Side-chain swaps in a nanobody modelled against a Streptomyces SH3b protein

The target was an SH3b domain-containing protein from Streptomyces, possibly represented here by a single domain.

Target sequence: MPSPAQPFGTVVSSTGVNLRRYPSTDSSLVGNLSHGAQVGLHSKVHAQTIDGNSIWYLLRDQAVWVAARHVDNTGEVPLSKDAQPAGPQG

Starting nanobody sequence: QVQLQESGGGLVQAGGSLRLSCTTSGFTDNYGYMSWFRQAPGEEREFVGAILLFNNGTDYADSVKGRFTISRDNAKNTFYLQMNSLKTEDTAVYYCAKAEDIIPPDSRKYYKYWGQGTQVTVSS

Structure prediction before any mutation:
Amino acid sequence: MPSPAQPFGTVVSSTGVNLRRYPSTDSSLVGNLSHGAQVGLHSKVHAQTIDGNSIWYLLRDQAVWVAARHVDNTGEVPLSKDAQPAGPQG
Amino acid sequence: QVQLQESGGGLVQAGGSLRLSCTTSGFTDNYGYMSWFRQAPGEEREFVGAILLFNNGTDYADSVKGRFTISRDNAKNTFYLQMNSLKTEDTAVYYCAKAEDIIPPDSRKYYKYWGQGTQVTVSS
């Protein structure tokens, strides 16, 4: 099975999805994933609304975000604040 | 309250290496960014790189990509900037900074906490 470990997303937009440094279309681009590409997801946040969808996914191993509007996810993707362990105060 | 202190600056020959440290205290969670900026005399503070605390993903300015690496030692509450293949244009005061939100990591205006800075001088 070539799919990433769950949760992962599959790009459903025919023109792909832009990879961004923060979850907004005002962000500079770091790349693009093609239609059908699969990518591991770490967590999600609410941010800029894209065509009725305010969810943005943080990729598993990168400081990079994608708009959820263009991505079908598998498995539960937690909110970033809920996925975060307790801070360094011990 | 968050406090940051840089160390490890100094004089180094071009082509050399140097490791900077940013010791932190008062962190409340693994939220937001820890980042490095630098400032040469007469210039604005310039983004060097960031580590996103959620997933330890890193991002770098194009001018340092491939030469600089940010890493983290949670046991020591310390972030590092490993600088390799140093050039004279890397000469600057280096600052670590903390943002507590999901923000543009390369924009200094979103960073609430800053260290005092450590001087790096690269001689030819």
């Amino acid at each position: 099975m070539p799919s990433p470990a769950q949760p992962f997303g599959t790009v459903v937009s025919s023109t792909g999805v832009n990879l961004r440094r923060y979850p907004s279309t005002d962000s500079s681009l770091v790349g693009n994933l093609s239609h059908g590409a699969q990518v591991g997801l770490h967590s999600k946040v609410h941010a800029q609304t894209i065509d009725g969808n305010s969810i943005w996914y943080l990729l598993r191993d990168q400081a990079v975000w994608v708009a959820a509007r263009h991505v079908d996810n598998t498995g539960e993707v937690p909110l970033s604040k809920d996925a975060q362990p307790a801070g360094p105060q011990g | 309250q968050v406090q940051l202190q840089e160390s490890g600056g100094g004089l180094v020959q071009a082509g050399g290496s140097l490791r900077l440290s940013c010791t932190t205290s008062g962190f409340t969670d693994n939220y937001g960014y820890m980042s490095w900026f630098r400032q040469a005399p007469g210039e604005e503070r310039e983004f060097v790189g960031a580590i996103l605390l959620f997933n330890n993903g890193t991002d770098y300015a194009d001018s340092v990509k491939g030469r600089f690496t940010i890493s983290r030692d949670n046991a020591k509450n310390t972030f590092y900037l490993q600088m390799n293949s140093l050039k004279t244009e890397d000469t600057a005061v280096y600052y670590c900074a903390k943002a507590e939100d999901i923000i543009p990591p390369d924009s200094r205006k979103y960073y609430k906490y800053w260290g005092q800075g450590t001087q790096v001088t690269v001689s030819s």

The site comprised target strand residues, including H42, L58, L59 and W65, helical S80 and K81, and the loop segments R21–P23, R60–A63 and Q84–G87. Numbering runs sequentially along each chain rather than by an antibody scheme. All structures and binding effects described here were computed, not measured.

In the starting model, binder CDR1 residues N30 and Y31 lay against target Q84 and K81, respectively. In CDR2, L52, F54 and N55 gathered around target L58, while D59 paired with target R21. In CDR3, I102 met target P23 and W65, P104 met target Y22, and P105 met target R21. Each design was made from, and compared with, the best sequence so far, called the parent. Below, residues belong to the binder unless assigned to the target.

1. The P104→V mutant was predicted to bind far less avidly than the parent. P104 had rested against target Y22, and with valine the binder had no reliable placement. Proline both restrains a loop and stacks well on aromatic rings, so either property may have been missed.

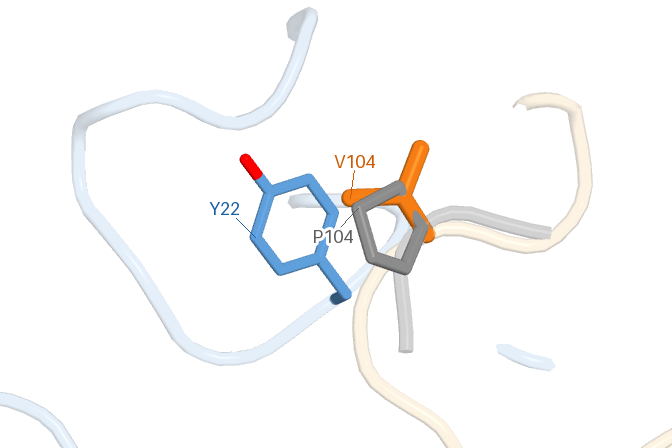
P104→V laid onto the parent's pose beside target Y22, with the old side chain gray, the new one orange and target residues blue. These views use one predicted model apiece and draw its polar contacts as dashes; a bond that most other predictions lack is treated as absent in the text.

2. Against the parent, D29→T + F54→Y was predicted to give a much poorer binder. D29 had only grazed target Q84, whereas F54 had packed against target L58, S80 and Q84. The variant could not be placed with confidence. An added hydroxyl may be unwelcome beside the target leucine, but the swaps were not separated.

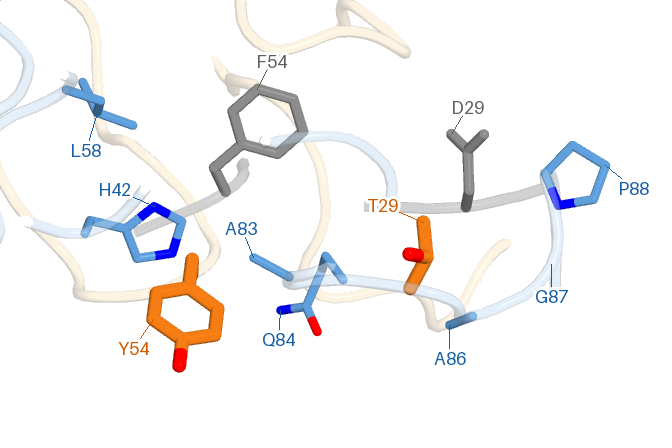
D29→T + F54→Y, with target residues including H42, L58 and Q84.

3. With L52→Y, the binder was expected to grip the target far worse. L52 had made nonpolar contact with target L58 and A63, and no dependable complex emerged with tyrosine. Its larger, polar-tipped ring probably fitted this patch poorly.

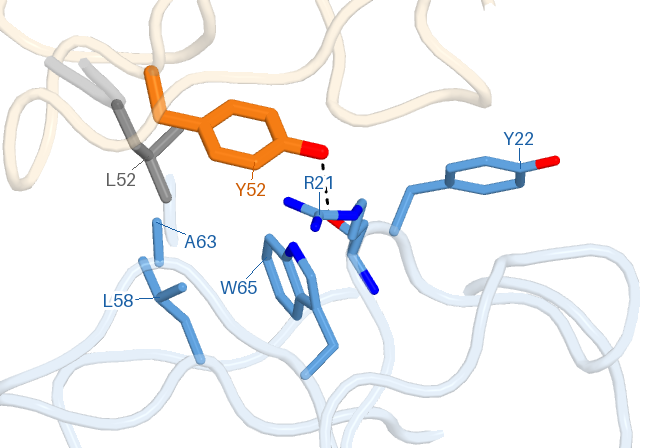
L52→Y, with target R21, Y22, L58, A63 and W65.

4. The N30→D mutant was computed to bind less avidly than the parent. N30 had leaned on target Q84 and hydrogen-bonded to it through the binder backbone, whereas the variant's placement was uncertain. Aspartate retains that backbone and a similar shape, so its negative charge may have been responsible.

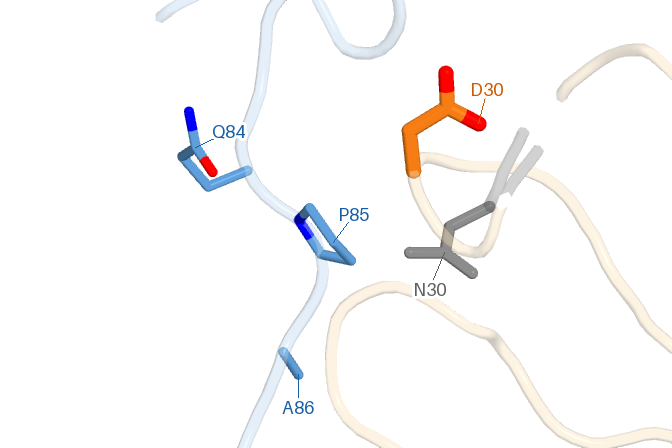
N30→D, with target Q84, P85 and A86.

5. Relative to the parent, N30→S + Y33→F was predicted to yield a poorer binder. Serine shortened the side chain that had met target Q84, and phenylalanine removed the hydroxyl from a CDR1 residue that had brushed target R21 and W65. No trustworthy pose was obtained, and neither swap could be blamed alone.

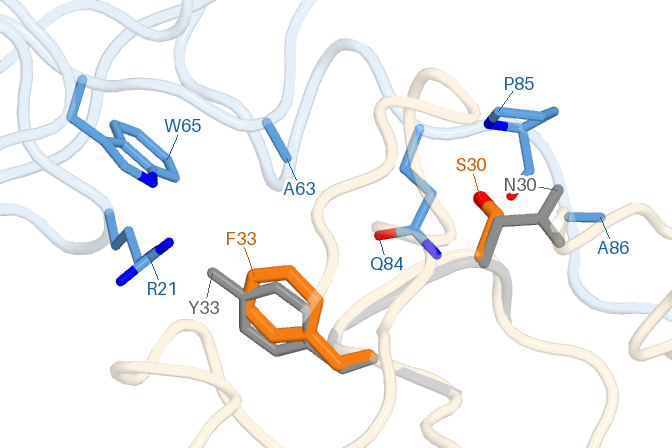
N30→S + Y33→F laid onto the parent's pose, with target residues including R21, W65 and Q84.

6. With T28→S, the modelled grip stayed about the same. Neither side chain made lasting contact with the target, consistent with a dispensable methyl group at this CDR1 position. The swap was not kept.

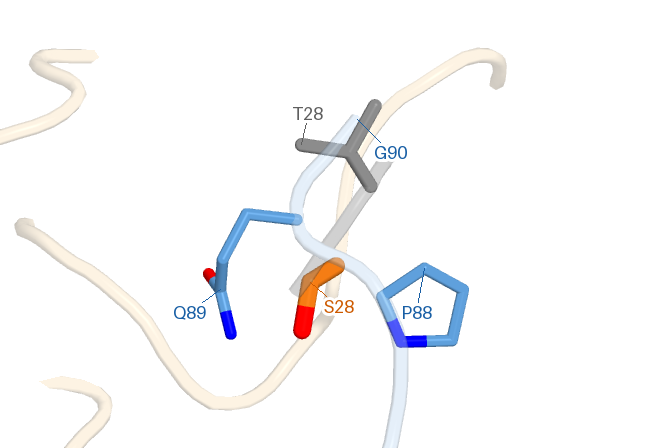
T28→S, with the parent laid onto the new pose near target P88, Q89 and G90.

7. The P104→W mutant was expected to bind much less avidly than the parent. The proline contact with target Y22 gave way to an ill-defined complex. As valine had also fared badly, a hydrophobic side chain, small or large, appeared insufficient here.

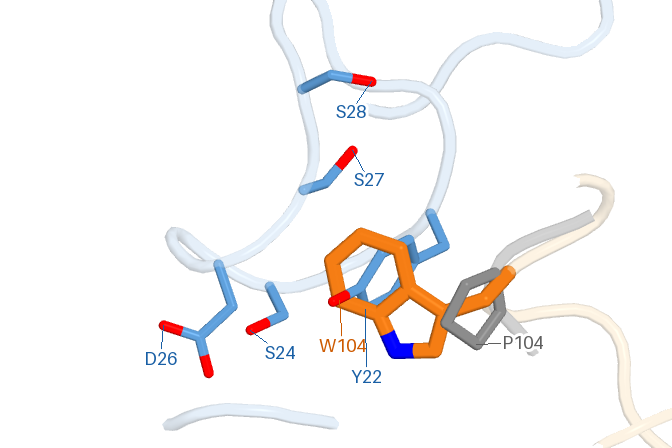
P104→W laid onto the parent's pose, with target Y22, S24, D26, S27 and S28.

8. Against the parent, Y33→L + N55→V was predicted to weaken binding. Y33 had only skimmed target R21 and W65, but N55 had packed against target H42 and L58 and hydrogen-bonded to the backbone of target L59 and Q62. The variant had no secure placement. Valine's side chain cannot form those bonds, a plausible cause, although Y33→L may have contributed.

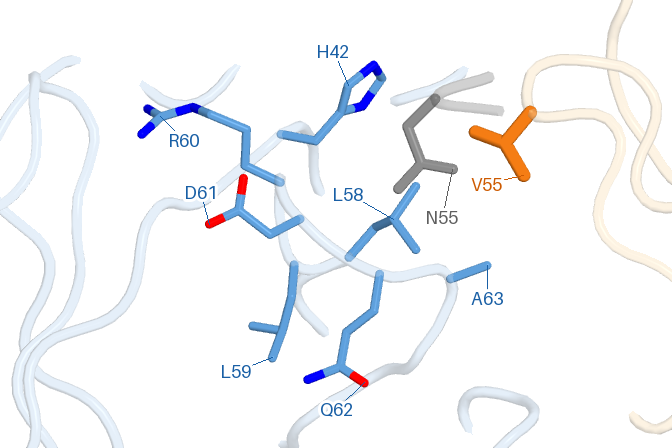
N55→V, with target H42 and L58 through A63.

9. With N55→E, the binder was computed to grip the target worse. No convincing arrangement replaced the asparagine's bonds to target L59 and Q62. Glutamate is longer, charged and lacks a side-chain hydrogen-bond donor, which suggested that polarity alone did not satisfy this stretch of backbone.

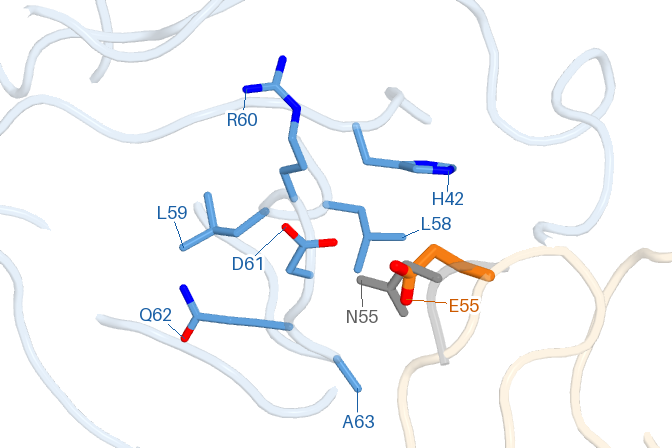
N55→E, with target H42 and L58 through A63.

10. The T58→R mutant was predicted to bind about as the parent did. Both side chains at this CDR2 position made only glancing contact with target A63. Elsewhere, N74 gained packing against target P88 without evident benefit, and the starting sequence remained the parent.

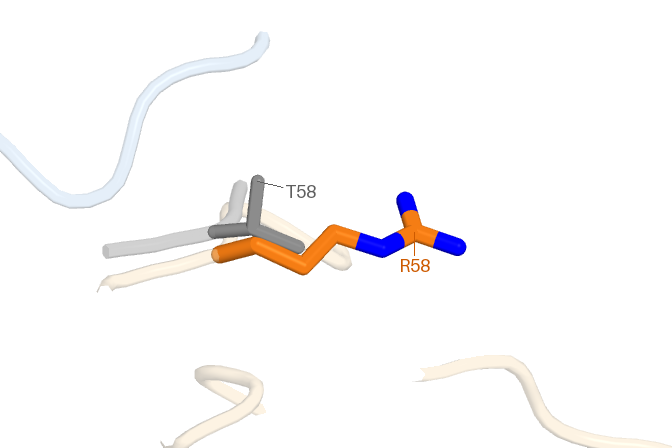
T58→R, with no target residue close enough to be drawn.

11. Against the parent, I103→V was predicted to make a better binder. This CDR3 residue scarcely reached target Y22 before or after. Elsewhere, L52 gained contact with target W65, and D59 stopped packing against target R21 but kept its salt bridge. The smaller side chain may have let the binder settle differently, though its own contacts did not explain the gain. This design became the parent.

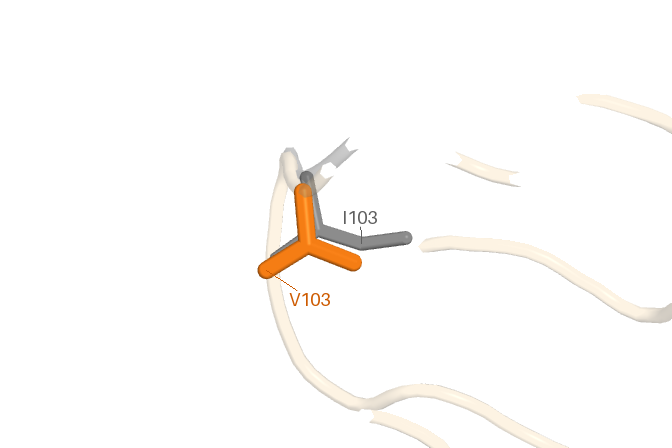
I103→V, with no target residue near enough to be shown.

12. With F54→W + G57→M, the expected grip was far worse. In the parent, F54 lay against target L58, W65 and S80, with its backbone bonded to target H42, while G57 lightly touched target D61, Q62 and A63. The variant could not be positioned reliably. Either enlargement could have crowded CDR2 against the target.

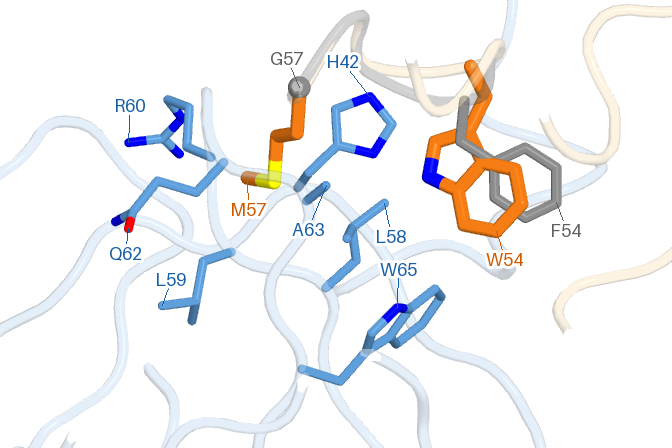
F54→W + G57→M laid onto the parent's pose, with target residues including H42, L58, Q62, A63 and W65.

13. The D59→S + D106→N mutant was modelled to bind less avidly than the parent. Both aspartates had formed salt bridges with target R21; S59 merely packed against it, and N106 in CDR3 grazed target Y22. The binder shifted, separating L52 from target L58 and A63 and breaking the F54 backbone bond to target H42. New packing of Y31 against target S80, and of F54 against target H42 and P85, did not compensate. Removing both acidic partners of the arginine may have allowed the shift.

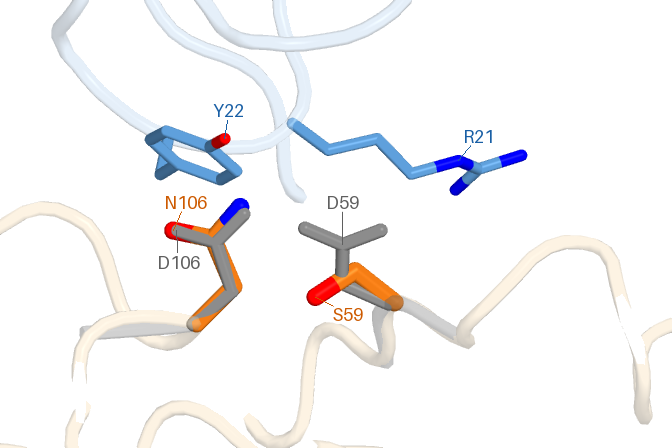
D59→S + D106→N, with the parent laid onto the new pose beside target R21 and Y22.

14. Compared with the parent, N30→R was predicted to leave a poorer binder. N30 only brushed target Q84 and P85 in this parent, whereas arginine packed against target P85 and hydrogen-bonded to the backbone of target A83. These added contacts did not account for the decline.

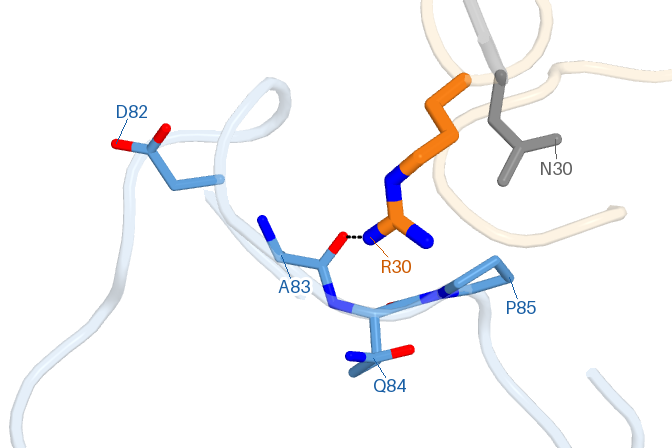
N30→R, with target D82, A83, Q84 and P85.

15. With F54→M + D106→N, the binder was computed to grip the target better. M54 preserved the backbone bond to target H42 and the packing against target L58, W65 and S80, while N106 gave up the salt bridge to target R21. Y31 gained packing with target S80 and D59 with target R21, and L52 lost target W65. Flexible methionine may have fitted the surface better than a rigid ring, but this comparison alone could not apportion credit. Both swaps were carried forward.

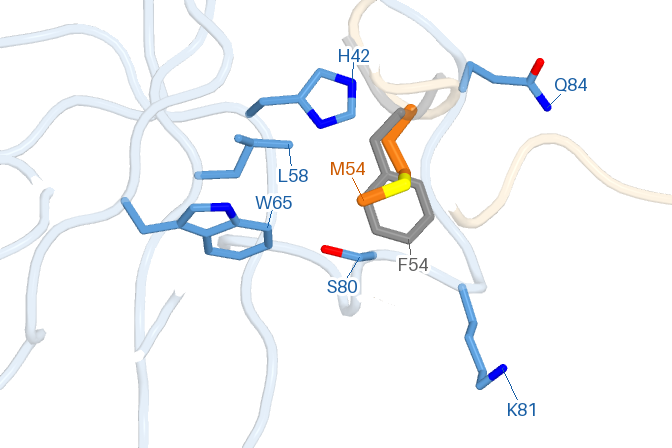
F54→M, with target H42, L58, W65, S80, K81 and Q84.

16. The N106→D mutant was expected to bind more avidly than the parent. Neither residue held a steady target contact, and D59 lost its packing against target R21, so contacts offered no clear explanation. Longer-range attraction to that arginine was one possibility. This design became the parent, and because it differed from design 11 only by F54→M, it isolated methionine as favorable.

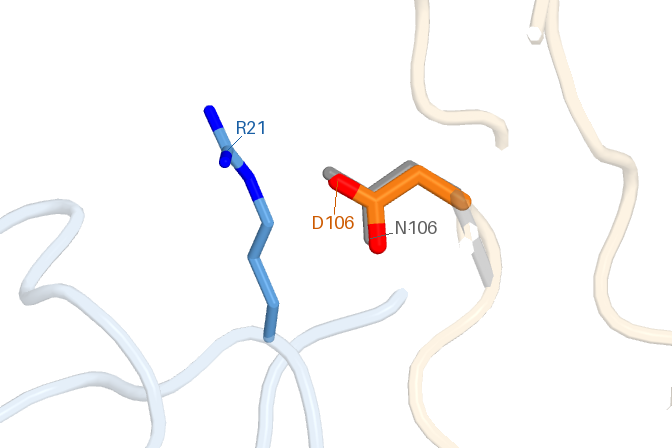
N106→D, with target R21.

17. Against the parent, P104→G was predicted to produce a far poorer binder. Glycine hardly reached target Y22, and although V103 and P105 now packed against that ring and I102 met target V45, these gains did not make up the loss. Together with valine and tryptophan, this pointed to a need for proline's particular shape or backbone restraint.

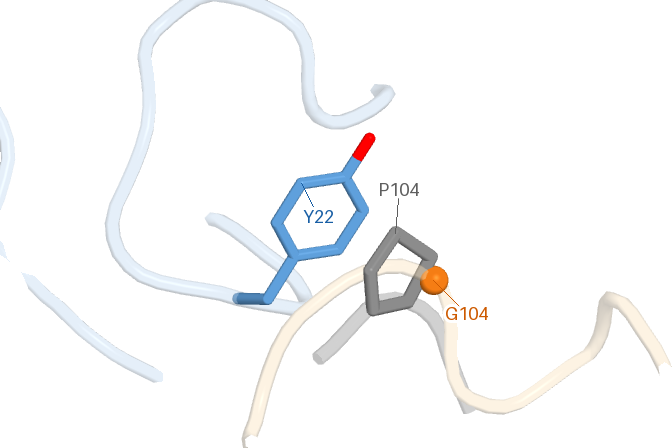
P104→G, with target Y22.

18. With N55→L, the modelled grip was much worse. Leucine retained packing against target H42 and L58 and added target A63, but lost the hydrogen bonds to the backbone of target L59 and Q62. Since the side chains are similar in size, the amide's bonding probably mattered more than extra nonpolar contact.

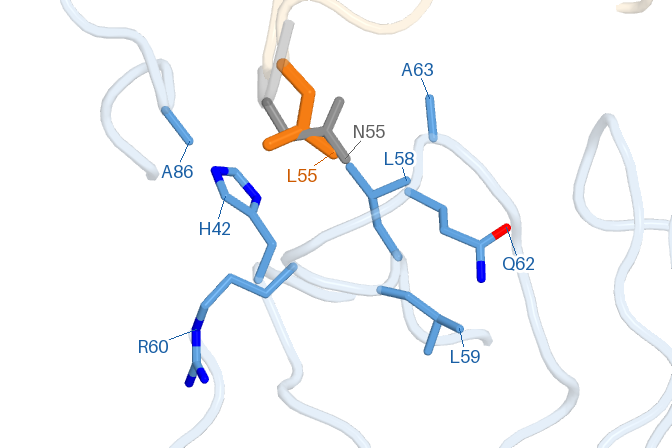
N55→L, with target residues including H42, L58, L59, Q62 and A63.

Design 16 was the best overall and differed from the start by F54→M + I103→V. It was predicted to bind far better than the starting nanobody, and its interface was modelled with confidence.

Final sequence: QVQLQESGGGLVQAGGSLRLSCTTSGFTDNYGYMSWFRQAPGEEREFVGAILLMNNGTDYADSVKGRFTISRDNAKNTFYLQMNSLKTEDTAVYYCAKAEDIVPPDSRKYYKYWGQGTQVTVSS

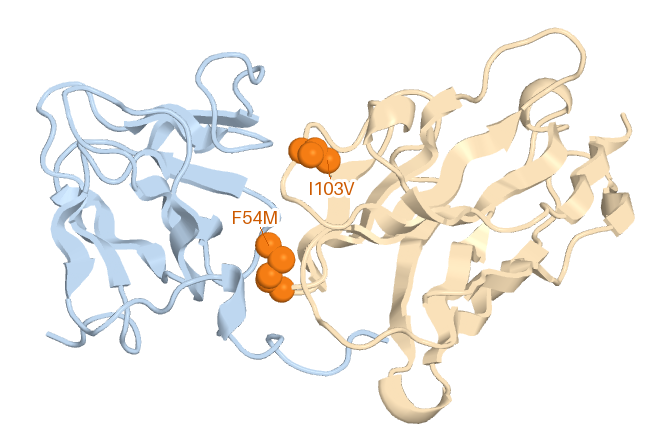
The final complex, with the target pale blue, the binder pale orange and the side chains that differ from the start as orange spheres.

For this target, the predictions favored a CDR2 that combined moderate-sized nonpolar side chains with a well-placed amide. L52 covered target L58 and A63, M54 lay across target L58, W65 and S80, and N55 bonded to the backbone of target L59 and Q62. In CDR3, they favored proline at 104 against target Y22, valine over isoleucine at 103, and aspartate over asparagine at 106. D59 supplied the final salt bridge to target R21, though it was never swapped alone, and asparagine remained the preferred residue at 30, beside target P85. Y31 against target S80 and K81, and I102 against target P23 and W65, completed the interface but were not varied.

The predictions argued against replacing P104 or N55, placing tyrosine at 52, or introducing either charge at 30. Larger aromatics at 54 and the joint removal of the acids at 59 and 106 were also disfavored, on the evidence of paired swaps only.